The target is a nitroreductase domain-containing protein. The site considered here combines a helical surface with an adjoining proline-rich loop and the start of a strand, and the binder is a nanobody (VHH). All structures and binding effects were predicted by computation, with nothing measured experimentally.

Target sequence: MPDIFDVLSERRSIRSYTGEEVSEDHLNIILEAACSAPSAGNLQAYEIVVVRDPDRKKLLARASYNQNFMINASVHLVFLSVPQRSSTRYGRRGAELYSLQDATIAATFAMLAAHALGYGTCWIGAFDDSKVMEVVKAPPDRRPVAIIVIGKTREVERPTRRRKMESFVFSEVHGAPFVHKPTMPKLLREGC

Starting nanobody: QVQLVESGGGLVQAGGSLRLACIASGRSFSDYNMAWFRQAPGKEREFVAAIGSFLGYPYYGESVKGRFTISRDNAKNTVYLQMNRLKPEDTAVYFCAAQSSSSWWASYYGGYDFWGQGTQVTVSS

In silico complex, binder last:
């Protein structure tokens, strides 16, 4: 099993899948990892729709602006935020921010766990919200946040460039330089 | 960009039925999620039903679920609301509404860009 820094440094957006199945045991581990994510007030203001049906995966690809590579991924995890679960405790901030954060963190944990198990993944953020809701028959008060596609792959993607560290990391106040010293080479992308 | 005209309202006895229609003019009716809302005097506008543009999947408010049916006919640019087992509490002005399915962070309960003028439904006891 790779360590957390191997996972963080090696994860890539994979857009070519073999069609081979994710095992039931691995799917359960990925969902358990999602469930371990922190959430505001421990409310877990998200839901996950596990999609494996081939026709439903085709519909999700169509709802995602025809990103047809999704069809060959074994599993689509559709992450929905549940605004009312958070807003009952935290009001508007729960509905608009915390539930979105909850779903996003859970999706990130699932994606990293799937990579650690040897699967390719891709975070799908480009989709039509209402179409995704129709495909998964979501109640009208849910909001789609992300679709994580998971599958076996032979694809190897090159690391992407990143912004220079000092362009987005500041010391104490916005704009004040933070002095970054390169420390763990495998985490450093070109441009850093 | 779309104009909506409701019809089919009227006076009906409790237990009766009515069918509302909303005819859309303008471009791209098939791209819009369609909904019905209602407003009784002195009350806030209430969500009744919606139907998606992609698969025609319907949504219903709790007070009408099982009694009302929403449908659409994209060839006629029309959305329908079949109202069965009507109650006096269903008395309201019924509005047709449209939203683009491509709207950012869309909700079937809100975010409707286009509205009709409404049609009166009165349910007598």
């Amino acid at each position: 099993m790779p360590d957390i820094f191997d996972v963080l440094s090696e994860r890539r957006s994979i857009r070519s899948y073999t069609g081979e199945e994710v095992s039931e045991d691995h799917l359960n581990i990925i969902l358990e990892a999602a469930c371990s994510a922190p959430s505001a007030g421990n409310l877990q203001a998200y839901e996950i729709v596990v999609v494996r049906d081939p026709d439903r995966k085709k519909l999700l690809a169509r709802a995602s602006y025809n990103q047809n590579f999704m069809i060959n991924a074994s599993v689509h995890l559709v992450f929905l935020s549940v605004p009312q679960r958070s807003s009952t405790r935290y009001g508007r901030r729960g509905a608009e921010l915390y539930s979105l954060q909850d779903a996003t963190i859970a999706a990130t944990f699932a994606m990293l766990a799937a990579h650690a198990l040897g699967y390719g993944t891709c975070w799908i953020g480009a989709f039509d919200d209402s179409k995704v809701m129709e495909v998964v028959k979501a109640p009208p008060d849910r909001r789609p946040v992300a679709i994580i596609v998971i599958g076996k792959t032979r694809e190897v993607e090159r690391p992407t460039r990143r912004r220079k560290m000092e362009s987005f990391v500041f010391s104490e106040v916005h704009g004040a330089p933070f002095v970054h010293k390169p420390t763990m080479p495998k985490l450093l992308r070109e441009g850093c | 960009q779309v104009q909506l005209v409701e019809s089919g309202g009227g006076l009906v006895q409790a237990g009766g039925s009515l069918r509302l229609a909303c005819i859309a003019s303008g471009r791209s009716f098939s791209d819009y999620n369609m909904a019905w809302f209602r407003q009784a005097p002195g009350k806030e506008r209430e969500f009744v039903a919606a139907i998606g543009s992609f698969l025609g999947y319907p949504y219903y408010g709790e007070s009408v679920k099982g009694r009302f049916t929403i449908s659409r006919d994209n060839a006629k640019n029309t959305v329908y609301l079949q109202m069965n087992r009507l109650k006096p509490e269903d008395t309201a002005v019924y509005f047709c509404a449209a939203q683009s399915s491509s709207s950012w962070w869309a909700s079937y309960y809100g975010g409707y860009d286009f509205w009709g003028q409404g049609t009166q439904v009165t349910v007598s006891s």

Numbering is sequential along each chain. At the start, the binder's CDR2 backbone from S53 to Y57 hydrogen-bonded to target E134, while F54 and L55 lay against target L59 and V135. CDR1 reached target S130 through N33, and CDR3 met the target around D128, S130, P140 and R143. Each variant was made from the best design so far, and its substitutions were kept only if it ranked better.

L55N with Y109I had a negative predicted effect. Binder N55 kept the backbone bond to target E134 but lost leucine's nonpolar contacts with L59 and V135, and I109 no longer reached target P140 and D141. The pose also shifted, bringing binder F47 and A106 against P140, so the loss could not be assigned to either substitution alone.

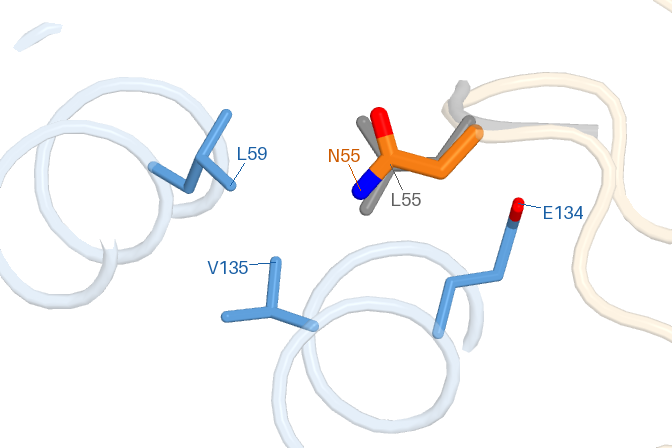
L55N, with the old side chain in gray, the new one in orange and target L59, E134 and V135 in blue. Only one of the repeated predictions is pictured each time, with dashes for its possible hydrogen bonds; some don't hold up in repeat predictions, and the text doesn't count them.

L55K with Y57D was a far poorer predicted binder. The variant could not be placed reliably on the target. A charge at 55 probably suited the hydrophobic target L59 and V135 badly, while aspartate at 57 removed a ring lying along target E134 and K137 and may have repelled the glutamate.

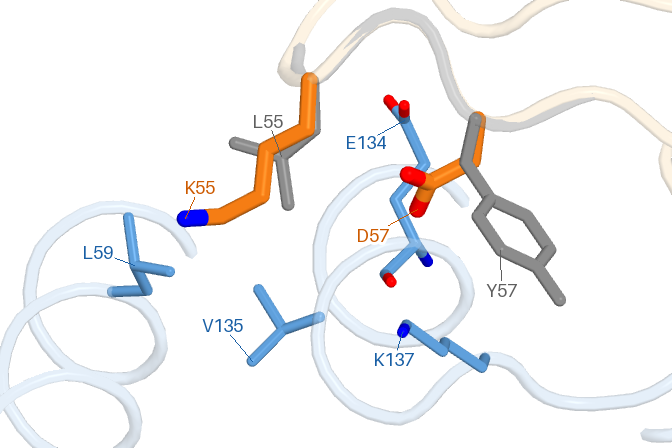
L55K and Y57D laid onto the earlier design's pose, with target L59, E134, V135 and K137.

L55N with S102H ranked far worse. No dependable binding geometry emerged, leaving only the old contacts to reason from. The leucine that covered target L59 and V135 was again missing, and a bulky ring replaced a serine whose backbone had hydrogen-bonded to target D128.

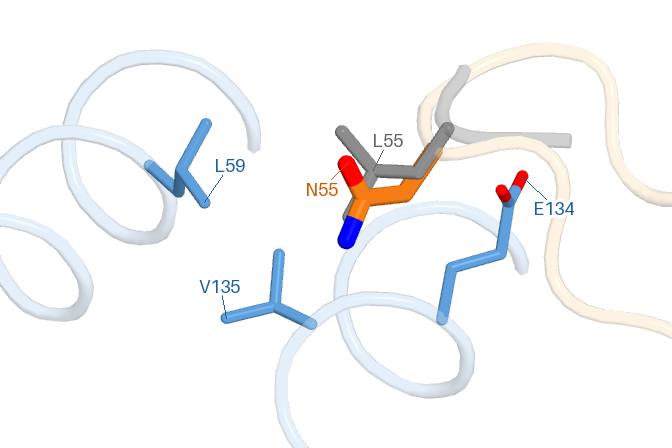
L55N beside target L59, E134 and V135.

S53T with Y57D was predicted to weaken binding greatly, and the placement of the nanobody became uncertain. Both original residues belonged to the CDR2 backbone surrounding target E134. A branched side chain at 53 or an acid at 57 could plausibly have disturbed that arrangement.

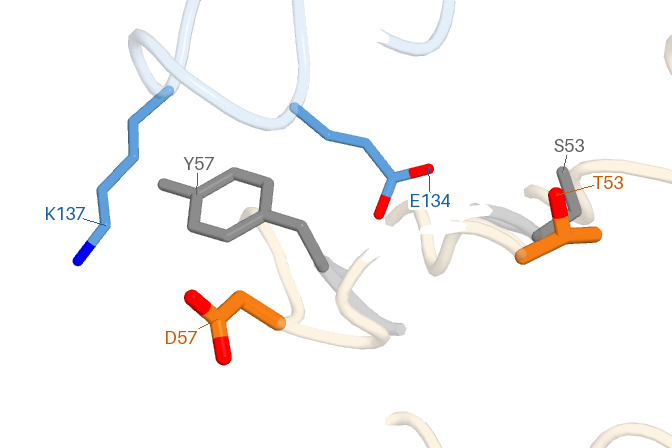
S53T and Y57D with target E134 and K137.

Y57F with Y109F left the modelled interaction about the same. Binder F57 retained the backbone bond to target E134 and the contacts with E134 and K137, while F109 stayed on target P140 but lost D141. Neither tyrosine hydroxyl appeared important.

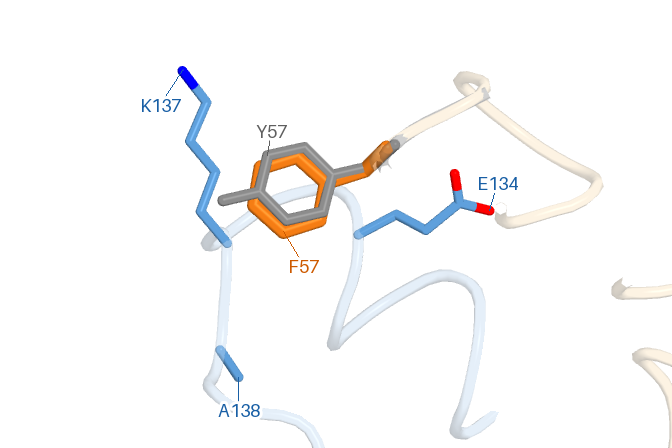
Y57F near target E134, K137 and A138.

Y57F with S102T had a neutral predicted effect, so the starting nanobody remained the best design so far. Phenylalanine again reproduced the contacts of tyrosine. Binder T102 only grazed target D128, suggesting that the backbone hydrogen bond made there by S102 was dispensable.

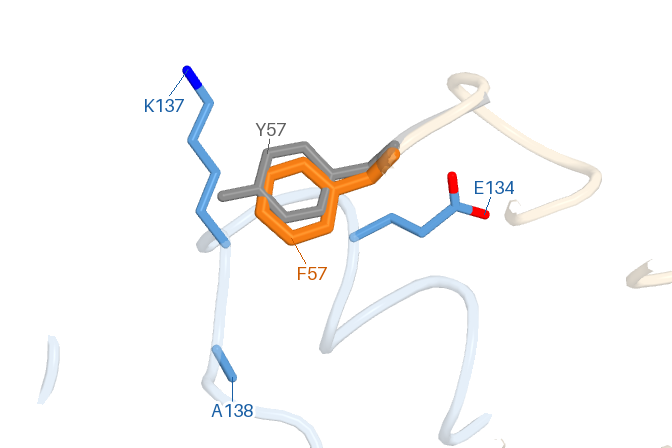
Y57F in this variant, with target E134, K137 and A138.

W104P with S107N ranked better, and both substitutions were carried forward. The contacts did not explain the gain: neither residue at 104 engaged the target consistently, and N107 merely brushed target P140 and R143 where serine had brushed P140. Proline restricts backbone rotation and may have steadied CDR3, although its effect was not isolated.

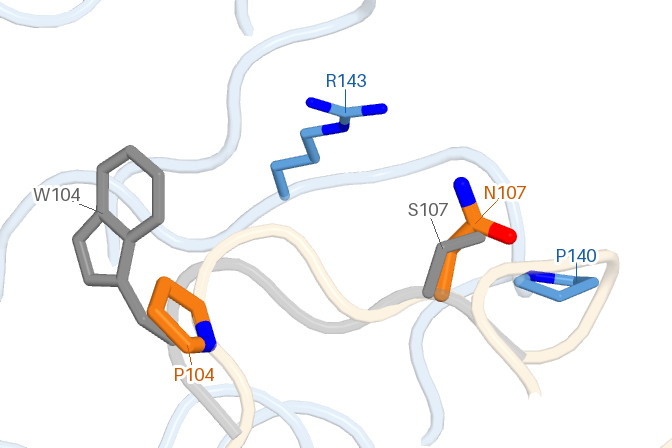
W104P and S107N with target P140 and R143.

Y57H with A106G had a strongly negative predicted effect, and the complex could not be modelled with confidence. Histidine offered a smaller, more polar ring to target E134 and K137. Glycine removed a methyl group at the edge of target M133 and may also have loosened CDR3.

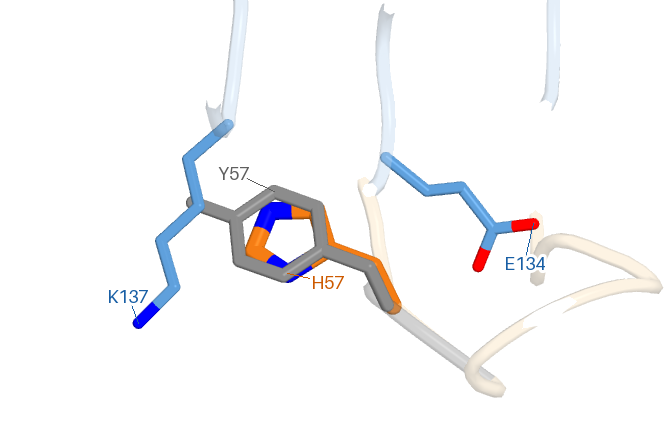
Y57H next to target E134 and K137.

P58T with A106F made the modelled interaction much stronger, and this variant became the best design so far. Binder F106 rested against target S130 and M133, where alanine had hardly reached M133. It seemed to take over from binder Y108, which lost its contacts with both. Elsewhere, binder Y59, P104 and N107 settled against target P139, D129 and P140, respectively. An aromatic ring is a good partner for the flexible, sulfur-containing side chain of methionine, which offers a plausible explanation. Position 58 made no lasting contact before or after, but removing its proline could have helped indirectly.

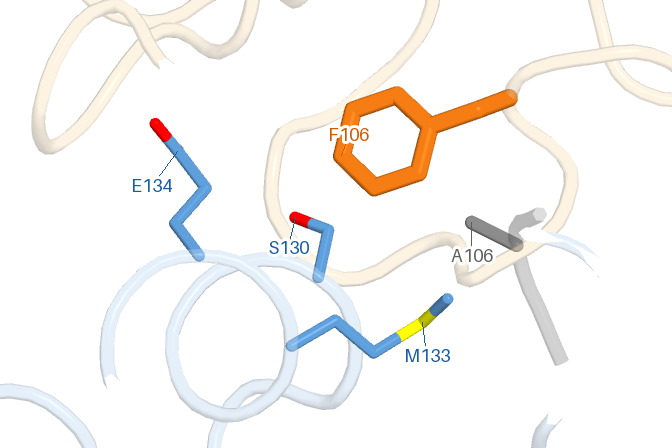
A106F with target S130, M133 and E134, the old binder laid onto the new pose.

S103K with W105F was predicted to strengthen binding, and both were kept. Tryptophan at 105 had leaned only on target R143, whereas the smaller phenylalanine fitted against P83, D141, R142 and R143. Even charged residues present carbon surfaces that a ring can cover. Binder 103 went from a marginal contact with target S130 to a hydrogen bond between the two backbones, with no salt bridge seen for the lysine. Binder S101 and F106 also gained main-chain bonds to target S130 and P140, respectively, and S101 met K131, suggesting that the whole loop sat more closely.

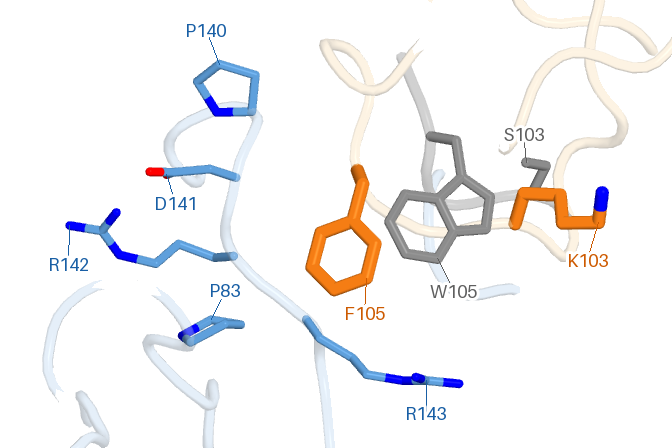
W105F and S103K with target P83, P140, D141, R142 and R143.

P104H with F106L ranked far worse. Proline had lain against target D129 and R143, but histidine only skimmed R143. Leucine at 106 lost target M133 and the backbone bond to P140, keeping just faint contact with S130 and P140. Binder Y59 also let go of target A138 and P139, so the disturbance extended beyond CDR3.

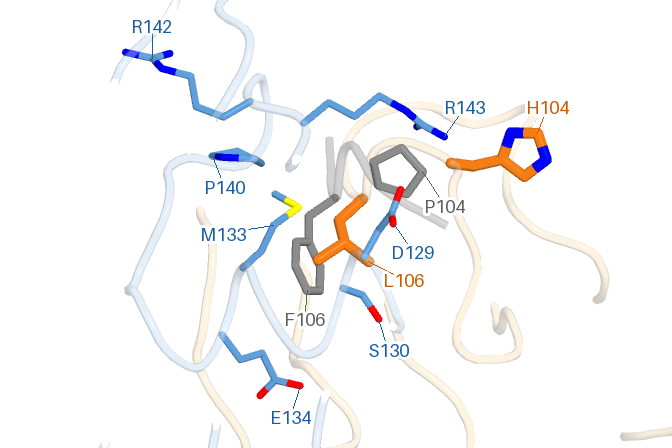
P104H and F106L among target D129, S130, M133, P140 and R143.

P104W with N107S, which restored the starting residues at both positions, gave a far poorer predicted binder. Binder S107 gained a hydrogen bond to the backbone of target P140, but W104 lost D129 and scarcely reached R143. Binder K103 lost its bond to target S130, and Y59 its hold on A138 and P139. This fitted the idea that proline supported the loop's shape, and the new hydrogen bond evidently did not make up for the losses.

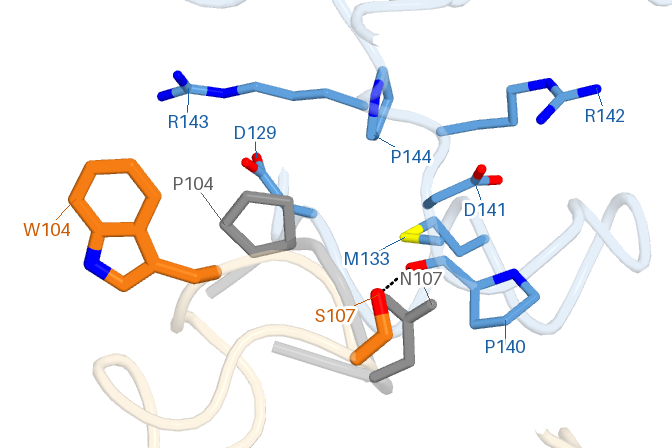
P104W and N107S with target D129, M133 and P140 through P144.

With P104K and F105V, the modelled interaction got much weaker. Binder K104 made no persistent contact, despite the acidic target D129 having been beside the proline. Valine, probably too short to replace the ring, lost target P83 and D141 through R143 and only grazed D129. The bonds joining the backbones of binder S101 and K103 to that of target S130 disappeared too.

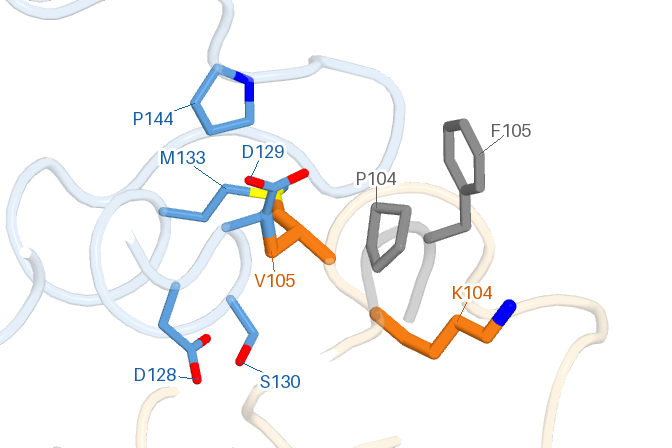
F105V and P104K with target D128, D129, S130, M133 and P144, the old binder laid onto the new pose.

L55N with S101W was predicted to weaken binding sharply, and no trustworthy pose was found. Binder S101 had hydrogen-bonded to target D128 and S130 while sitting against K131, a spot likely too tight for tryptophan. L55N again removed the leucine facing target L59 and V135, so either substitution could have been responsible.

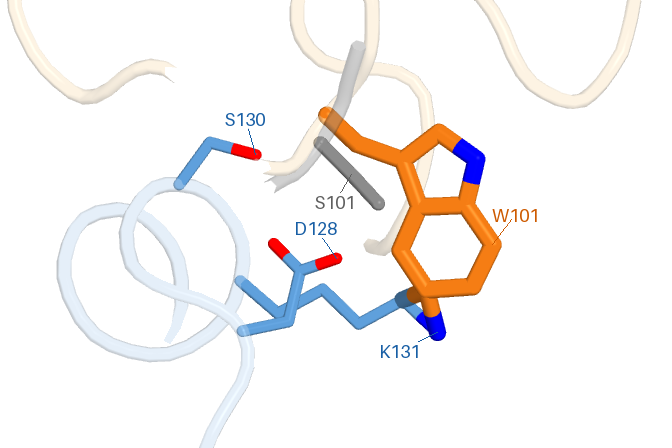
S101W beside target D128, S130 and K131.

For G52K with P104E, the predicted effect was strongly negative, and the binding geometry was left unresolved. Binder G52 had been at the fringe of target E134, where a long lysine may have crowded CDR2 despite its complementary charge. Glutamate at 104 gave up proline's rigidity and risked repelling target D129.

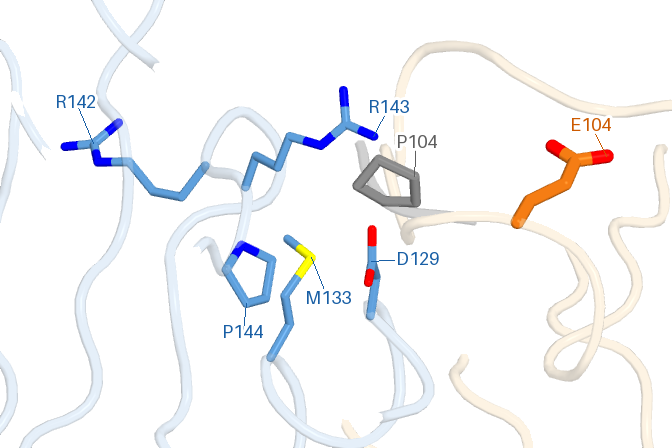
P104E laid onto the earlier design's pose, with target D129, M133, R142, R143 and P144.

Y57W with F106M ranked about the same and was not carried forward. Binder W57 preserved the contacts with target E134 and K137. M106 kept target S130 but lost M133 and P140, including the backbone bond. The contacts did not explain why this cost so little; methionine may have been an adequate replacement, or the larger ring at 57 may have compensated.

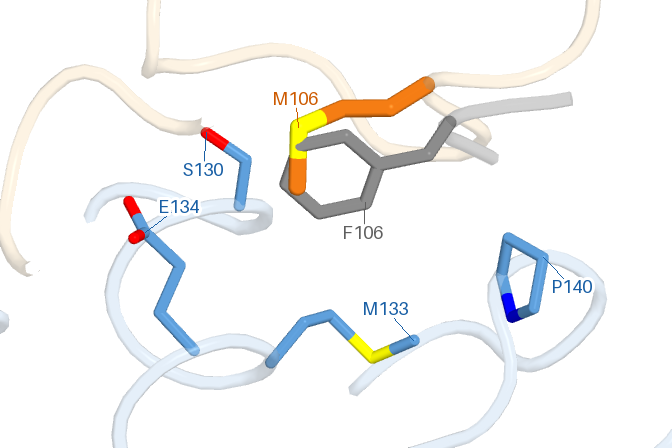
F106M with target S130, M133, E134 and P140.

S28N with N33A made the modelled interaction far weaker. Position 28 had no regular contact in either form, whereas alanine at 33 could not make asparagine's hydrogen bond to target S130. Binder S101 also lost its bonds to S130 and its contact with K131. N33A was therefore the likelier cause, perhaps because the asparagine helped hold CDR3 in place on the target.

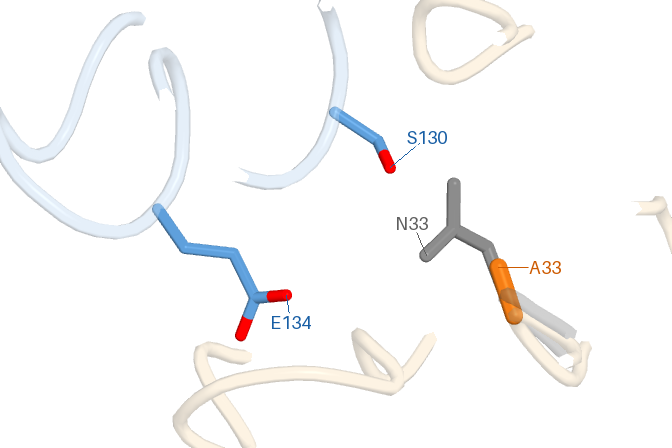
N33A near target S130 and E134.

S53Y with F105W was a much poorer predicted binder. Binder Y53 kept the backbone bond to target E134 and added a hydrogen bond to D128 and contact with K131. However, binder S101 lost its hold on S130 and K131, as though the tyrosine had displaced it. Tryptophan at 105 again reached only target R143, giving up P83, D141 and R142.

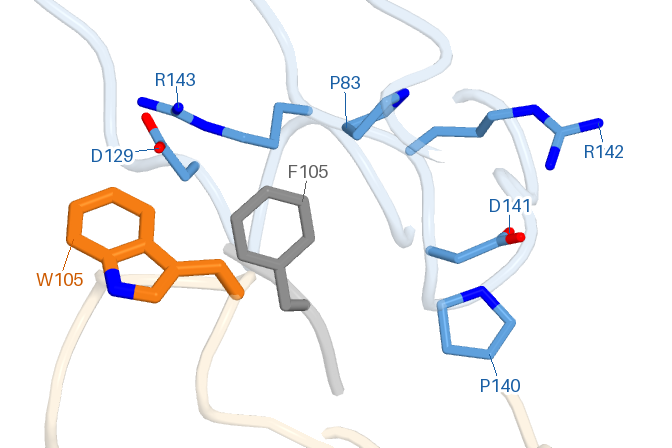
F105W with target P83, D129 and P140 through R143.

The best design overall carried P58T, S103K, W104P, W105F, A106F and S107N. It ranked far better than the start, and its interface was predicted with confidence.

Final nanobody: QVQLVESGGGLVQAGGSLRLACIASGRSFSDYNMAWFRQAPGKEREFVAAIGSFLGYTYYGESVKGRFTISRDNAKNTVYLQMNRLKPEDTAVYFCAAQSSSKPFFNYYGGYDFWGQGTQVTVSS

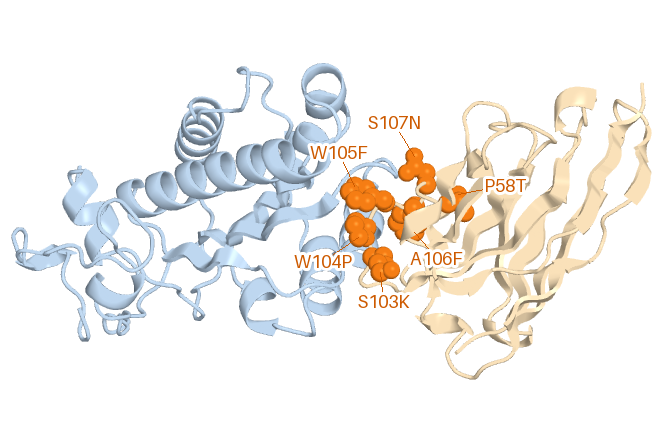
The whole final complex, with the target in pale blue, the binder in pale orange and the side chains that differ from the start as orange spheres.

Against this target, the predictions favored a binder whose backbone from 53 to 57 surrounded target E134, with hydrophobic F54 and L55 covering L59 and V135, and Y59 reaching A138 through P140. Binder 57 accepted tyrosine, phenylalanine or tryptophan, while variants with histidine or aspartate there ranked far worse. Around target S130, the preference was for small polar residues, with asparagine at binder 33 and serine at 101.

Further along CDR3, the favored combination was proline at 104 against target D129 and R143, phenylalanine at 105 against P83 and D141 through R143, and phenylalanine at 106 over S130, M133 and P140. Methionine at 106 was tolerated alongside Y57W, whereas the variants with leucine or glycine there fared poorly. Because substitutions came in pairs, these individual preferences remain inferences. With that caveat, the predictions argued against polar or charged residues at 55, added bulk at 52, 53 or 101, valine or tryptophan at 105, and the loss of N33 or P104.